Sequence variants of a nanobody designed against an SseB N-terminal domain-containing protein

The starting design is a 123-residue nanobody (VHH) that sits with its three CDR loops against an SseB protein N-terminal domain-containing protein from Actinomycetes. All structures described here are models, and the effects on binding are computed estimates that have not been tested by experiment.

Target sequence: MNLAELVDRTSVDTLDHLERQTTIPVVDGLQAQGDLIVIPLSMTGLPVGETANREVPPEGVHLIAGANGRNPHVLVADPHTCRWAPGEFYLALVENTGPVYLLHPEHGGTGIAPGRWIVRRQFDATGPVAD

Starting design: EVQLVESGGGVVQPGGSLRLSCAASGFTLSSENMYWYRQAAGIERELIAAIAKNGTTHYVDSVKGRFTISRDNSENTMYLQMNSLRAEDTGLYYCARDNASGRVESVDDFYIWGQGTLVTVSS

Co-folded model of the target and the binder:
Amino acid sequence: MNLAELVDRTSVDTLDHLERQTTIPVVDGLQAQGDLIVIPLSMTGLPVGETANREVPPEGVHLIAGANGRNPHVLVADPHTCRWAPGEFYLALVENTGPVYLLHPEHGGTGIAPGRWIVRRQFDATGPVAD
Amino acid sequence: EVQLVESGGGVVQPGGSLRLSCAASGFTLSSENMYWYRQAAGIERELIAAIAKNGTTHYVDSVKGRFTISRDNSENTMYLQMNSLRAEDTGLYYCARDNASGRVESVDDFYIWGQGTLVTVSS
């Protein structure tokens, strides 16, 4: 999947200098995109008692709306390949059987390998970082 | 400056109890997710309990029913009540807060850590 395909699915505009036709790398491990950190669930020790029971719609799910709705972080997946849920210790618990993608207007796209993941916000010394 | 200071560790017999404290400064404790980790000699730190901003608690299976995490917002202090202590609970106990820094290379980078307080459970 490339950035142009993510933009088409989500209608999220991205910065003009971002590569649109190159296949987005799929990372199997710890990674960050802007204000978000994607963490293998096994690395955190956090509970798995919560069930990822929500589908990801074709247009994606906005994990963060961003300032005035302009800089969202959007989770994108093919139908039936990803389930997710919000939690008190994380923005999202993600369970996926195929690649899923995080899309951001300024950071472009990053891929998440099949697995069980926690997505959380980074915080600065004064509180959550606005996107 | 954000600081976390643990206290209340000591030597106890199996079956005994201890109450650990984590005094926070430089931020409001109830505005953050807070965690207790422990580290036995030669082993990586392991999560044992957590309390979210809204007060929701989490415990790993090995301590569930024996340990209770709580906080006192007027004292800006988090607690860990440890009951029915076992030899395997021996270790250095750390409190932690979510880290605002964006550079993450290991579990240690997820959090701002205290210095730790030692708990020894021996007969």

Residues are numbered sequentially along each chain, not by an antibody scheme. In CDR1 and CDR2, binder residues N33, Y35, A50, A52 and H58 gather around target F89, while binder N33 and N54 hydrogen-bond to the neighboring target E88. Binder framework residue L47 rests on target G45 and L46. In CDR3, D98 forms a salt bridge with target R120, A100 lies along target F123 and D124, and V104, V107 and F110 cover a hydrophobic patch made of target L30, I37, I39 and M43. Each variant mutates the binder and is compared with the working design, the best so far, which is initially the starting design.

V107N is predicted to bind worse. The valine lies against M43 in a target helix, whereas the asparagine variant cannot be placed reliably on the target. A polar amide is probably a poor partner for the nonpolar methionine, and V107 stays.

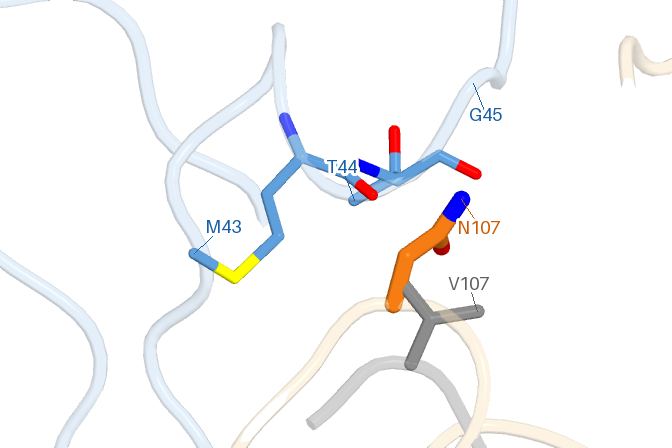
V107N beside target M43, T44 and G45, with the old side chain in gray, the new one in orange and target residues in blue. Throughout, dashed lines are the polar contacts of just the one model drawn; the text follows the consensus of the predictions, so the two can differ.

With D98W, predicted affinity decreases. The aspartate pairs with the positive charge of target R120, which a bulky, neutral indole cannot do. The variant has no dependable binding geometry, so loss of the salt bridge is a likely but inferred cause.

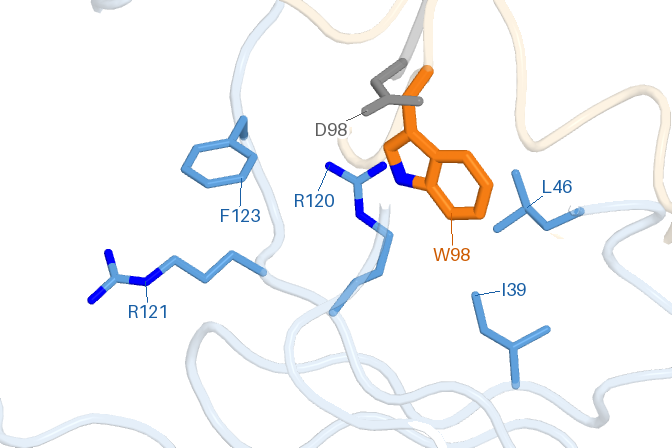
D98W with target I39, L46, R120, R121 and F123.

Y35R+S101K is computed to be strongly unfavorable. Binder Y35 packs against target F89, while binder S101 only grazes target Q122 and F123. The new contacts are uncertain. Trading an aromatic neighbor of the target phenylalanine for a charged one is plausibly costly, but the two mutations cannot be judged separately.

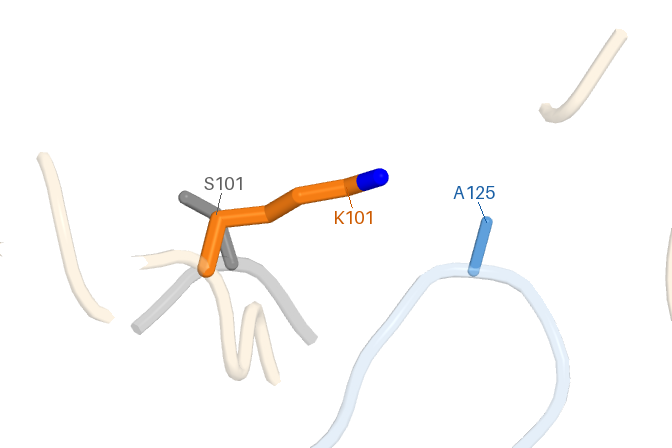
S101K with target A125.

I51L+D98W is predicted to bind more weakly. Binder I51 hardly reaches target F89, and the tryptophan again removes the acidic partner of target R120. No convincing complex emerges. Since D98W alone gives a similar result, there is no clear sign that I51L helps or harms.

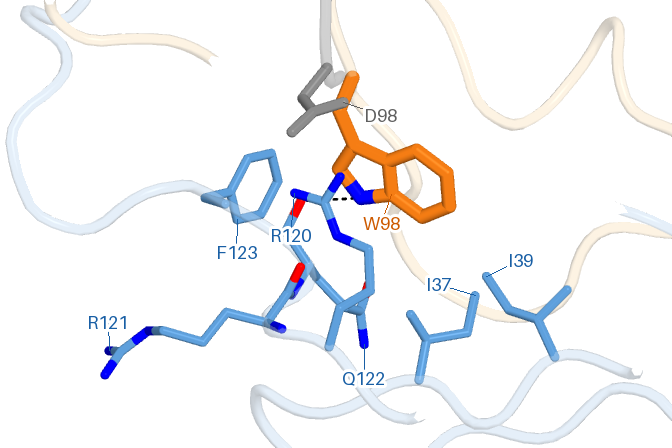
D98W with target I37, I39 and R120 to F123.

With N33F, the modelled interface deteriorates sharply. The CDR1 asparagine hydrogen-bonds to the backbone of target E88 and touches target F89. A phenyl ring cannot make that bond and may crowd the loop, although the variant's placement is too uncertain to confirm this. The starting design remains the working design.

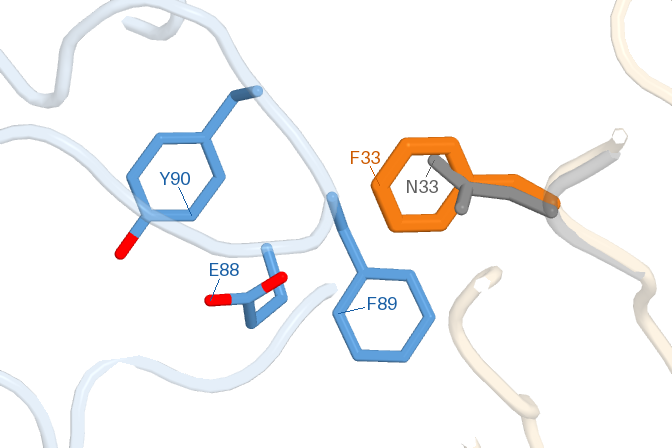
N33F laid onto the earlier design's pose, with target E88, F89 and Y90.

H58Q+A100F is predicted to bind better. In CDR3, the phenylalanine spreads along target R121, Q122, F123 and D124. The alanine's backbone hydrogen bond to target F123 is lost, but binder N99 gains a backbone hydrogen bond with target R120. In CDR2, the glutamine keeps the histidine's contact with target F89 and loses that with target P47. Broader packing by the ring may explain the gain, though neither mutation is tested alone. Both enter the working design.

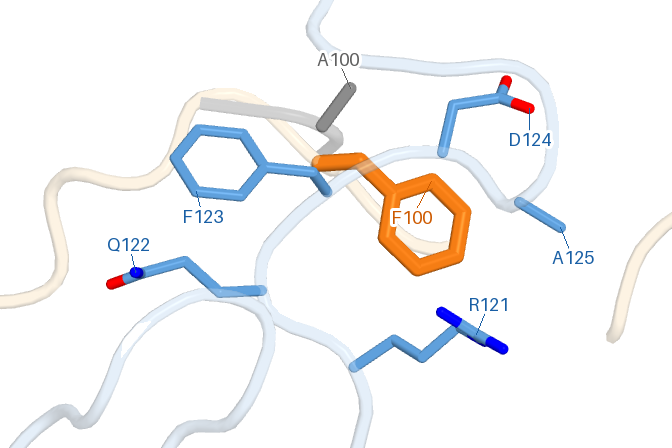
A100F with target R121 to A125.

With F110L, predicted affinity increases greatly. In the working design the phenylalanine contacts target I39 and M43. The leucine keeps the first contact, gives up the second and makes a backbone hydrogen bond with target R120. Nearby, binder F100 now reaches target R120 and binder V104 gains a backbone hydrogen bond with target Q122, although binder T56 parts from target E88. The smaller hydrophobic side chain appears to let CDR3 settle more closely against the target. F110L is carried forward.

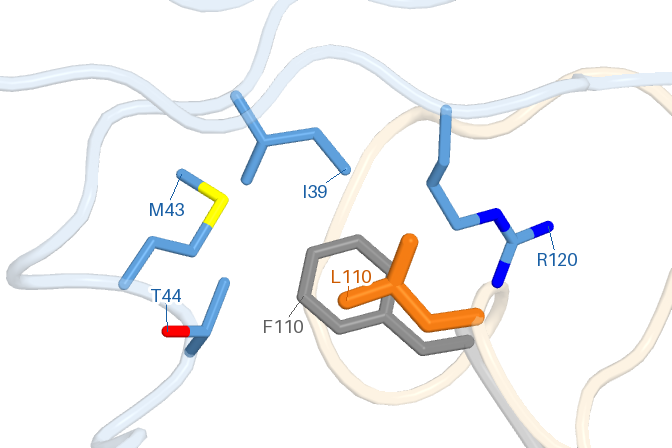
F110L with target I39, M43, T44 and R120.

A52M is predicted to bind much worse. The CDR2 alanine fits against target E88 and F89, and with methionine the model finds no trustworthy arrangement. A space suited to a methyl group probably cannot hold the longer side chain, so A52 is retained.

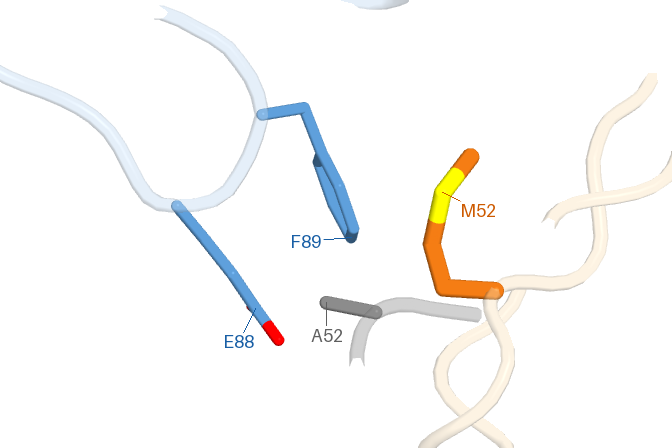
A52M with target E88 and F89.

Q58V is computed to be favorable. In the current working design the glutamine touches both P47 and F89 of the target, and the valine does the same, so the contacts alone do not explain the gain. A compact, nonpolar side chain may better suit the proline and phenyl rings. Q58V joins the working design.

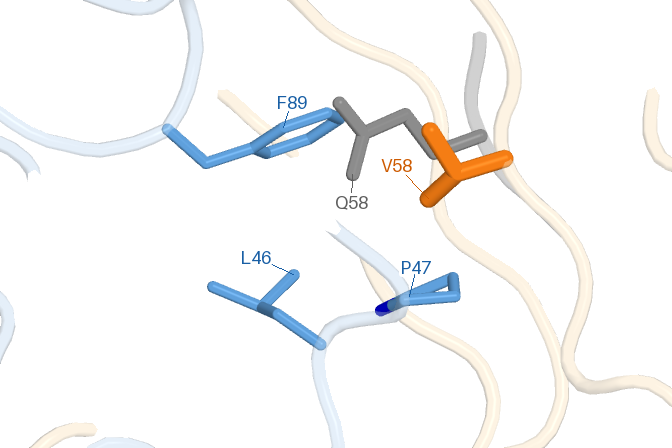
Q58V with target L46, P47 and F89.

For Y59W+D98R, predicted affinity decreases steeply. Binder Y59 only brushes target P47, whereas binder D98 makes the salt bridge with target R120. Placing two arginines together suggests charge repulsion, but the complex is not reliably modelled and the tryptophan may contribute. Neither mutation is kept.

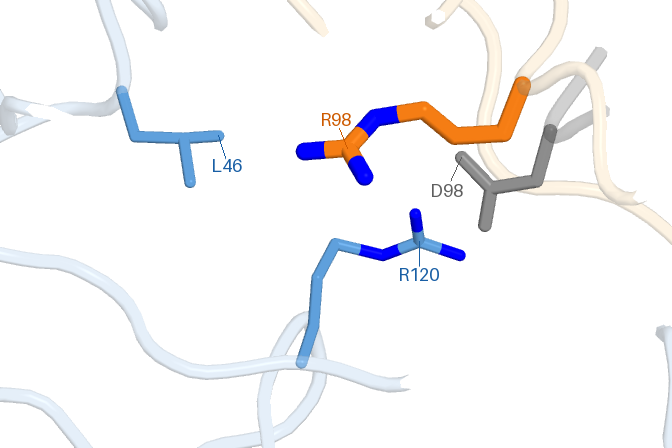
D98R with target L46 and R120.

V58P+L110F is predicted to bind more weakly. The proline retains the valine's contacts with target P47 and F89. The restored phenylalanine touches target L30, I39 and M43 and keeps the backbone hydrogen bond with target R120. However, binder F100 loses contact with that arginine, and binder V104 loses its bond with target Q122. This reverses gains seen with F110L and supports a preference for leucine, though a cost from proline cannot be excluded.

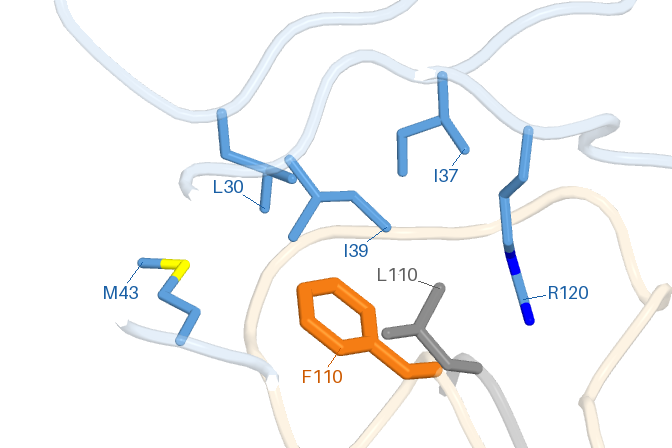
L110F with target L30, I37, I39, M43 and R120.

V104N is computed to be unfavorable. Like the valine, the asparagine touches target I37, but the backbone hydrogen bond with target Q122 disappears and binder F100 draws away from target R120 and R121. A polar group on this hydrophobic strand residue may unsettle the rest of CDR3.

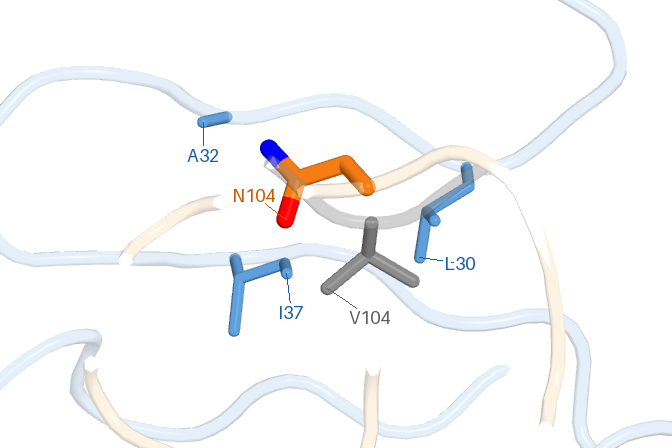
V104N, with the old binder laid onto the new pose, beside target L30, A32 and I37.

V104A leaves predicted affinity about the same. The alanine no longer reaches target I37, but the bond with target Q122 survives and binder L110 takes up contact with the isoleucine. Together with V104N, this suggests that the seating of the loop matters more here than side-chain bulk. The working design keeps V104.

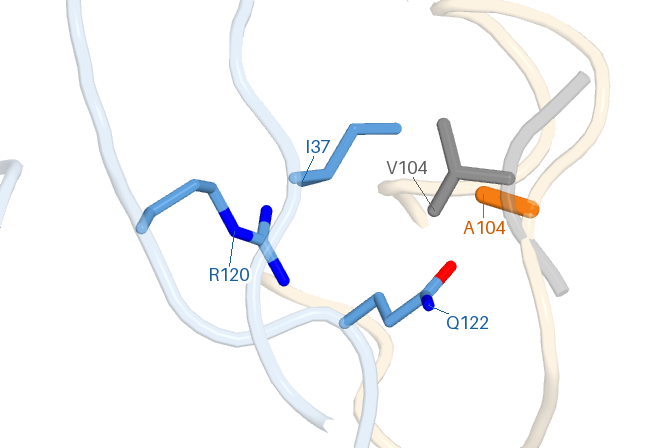
V104A with target I37, R120 and Q122.

With E105D, the modelled interface is essentially unchanged. Either acidic side chain makes only glancing contact with target L30, so shortening it probably alters little. Binder E105 stays.

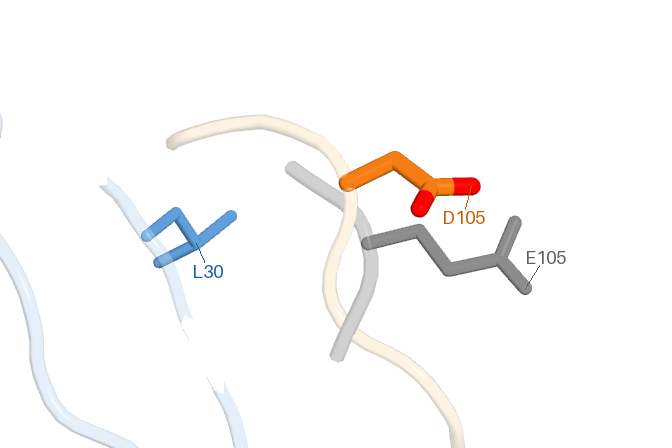
E105D with target L30.

N33D+A52I is predicted to bind far worse. Both original residues lie against target E88 and F89, and the variant has no well-defined placement. The aspartate may repel the target glutamate, and the isoleucine may crowd the loop, as proposed for A52M. Their shares of the loss are unknown, and neither is adopted.

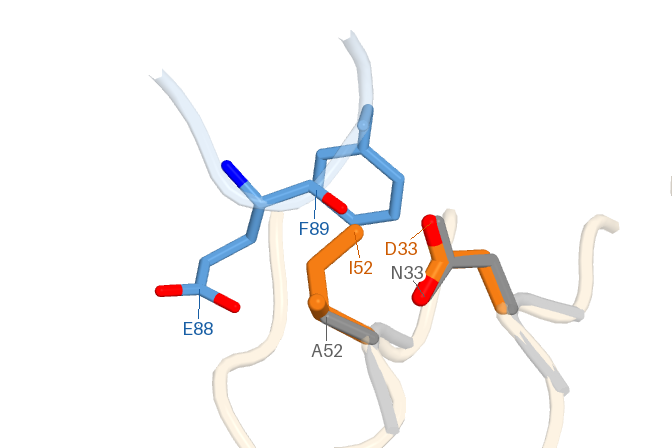
N33D+A52I laid onto the earlier design's pose, with target E88 and F89.

The best design of the series carries H58V+A100F+F110L relative to the start. It is predicted to bind far more tightly than the starting design, and its interface is modelled with confidence.

Final design: EVQLVESGGGVVQPGGSLRLSCAASGFTLSSENMYWYRQAAGIERELIAAIAKNGTTVYVDSVKGRFTISRDNSENTMYLQMNSLRAEDTGLYYCARDNFSGRVESVDDLYIWGQGTLVTVSS

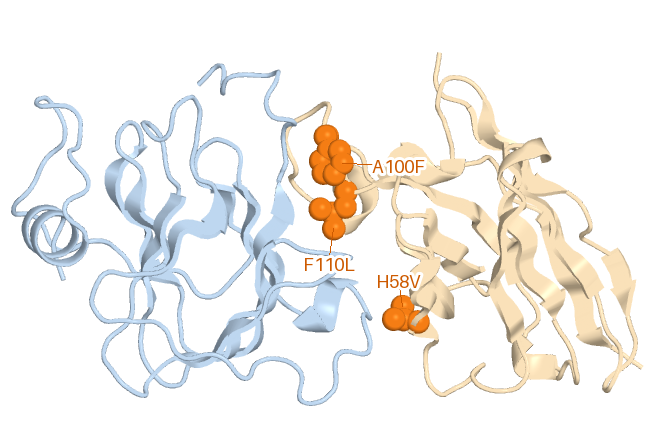
The whole final complex, with the target in pale blue, the binder in pale orange and the side chains of H58V+A100F+F110L as orange spheres.

Around the target's E88 and F89 loop, the predictions favor a close fit from CDR1 and CDR2: a hydrogen-bonding asparagine at binder position 33, a small residue at 52 and a compact hydrophobic one at 58, which also meets target P47. Binder Y35 probably helps, although it is changed only alongside another mutation. Binder A50 and N54 also contact this loop but are not varied.

Along target R120 to D124, the predictions favor an aspartate at binder position 98 for the salt bridge and probably an aromatic ring at 100. Over target I37, I39 and M43, they favor modest nonpolar side chains on the binder: valine or alanine at 104, valine at 107 and leucine rather than phenylalanine at 110. Peripheral position 105 accepts either acidic residue. The binder changes to avoid, according to these models, are added bulk at 33 or 52, loss or reversal of the charge at 98, and polar amides at 104 or 107.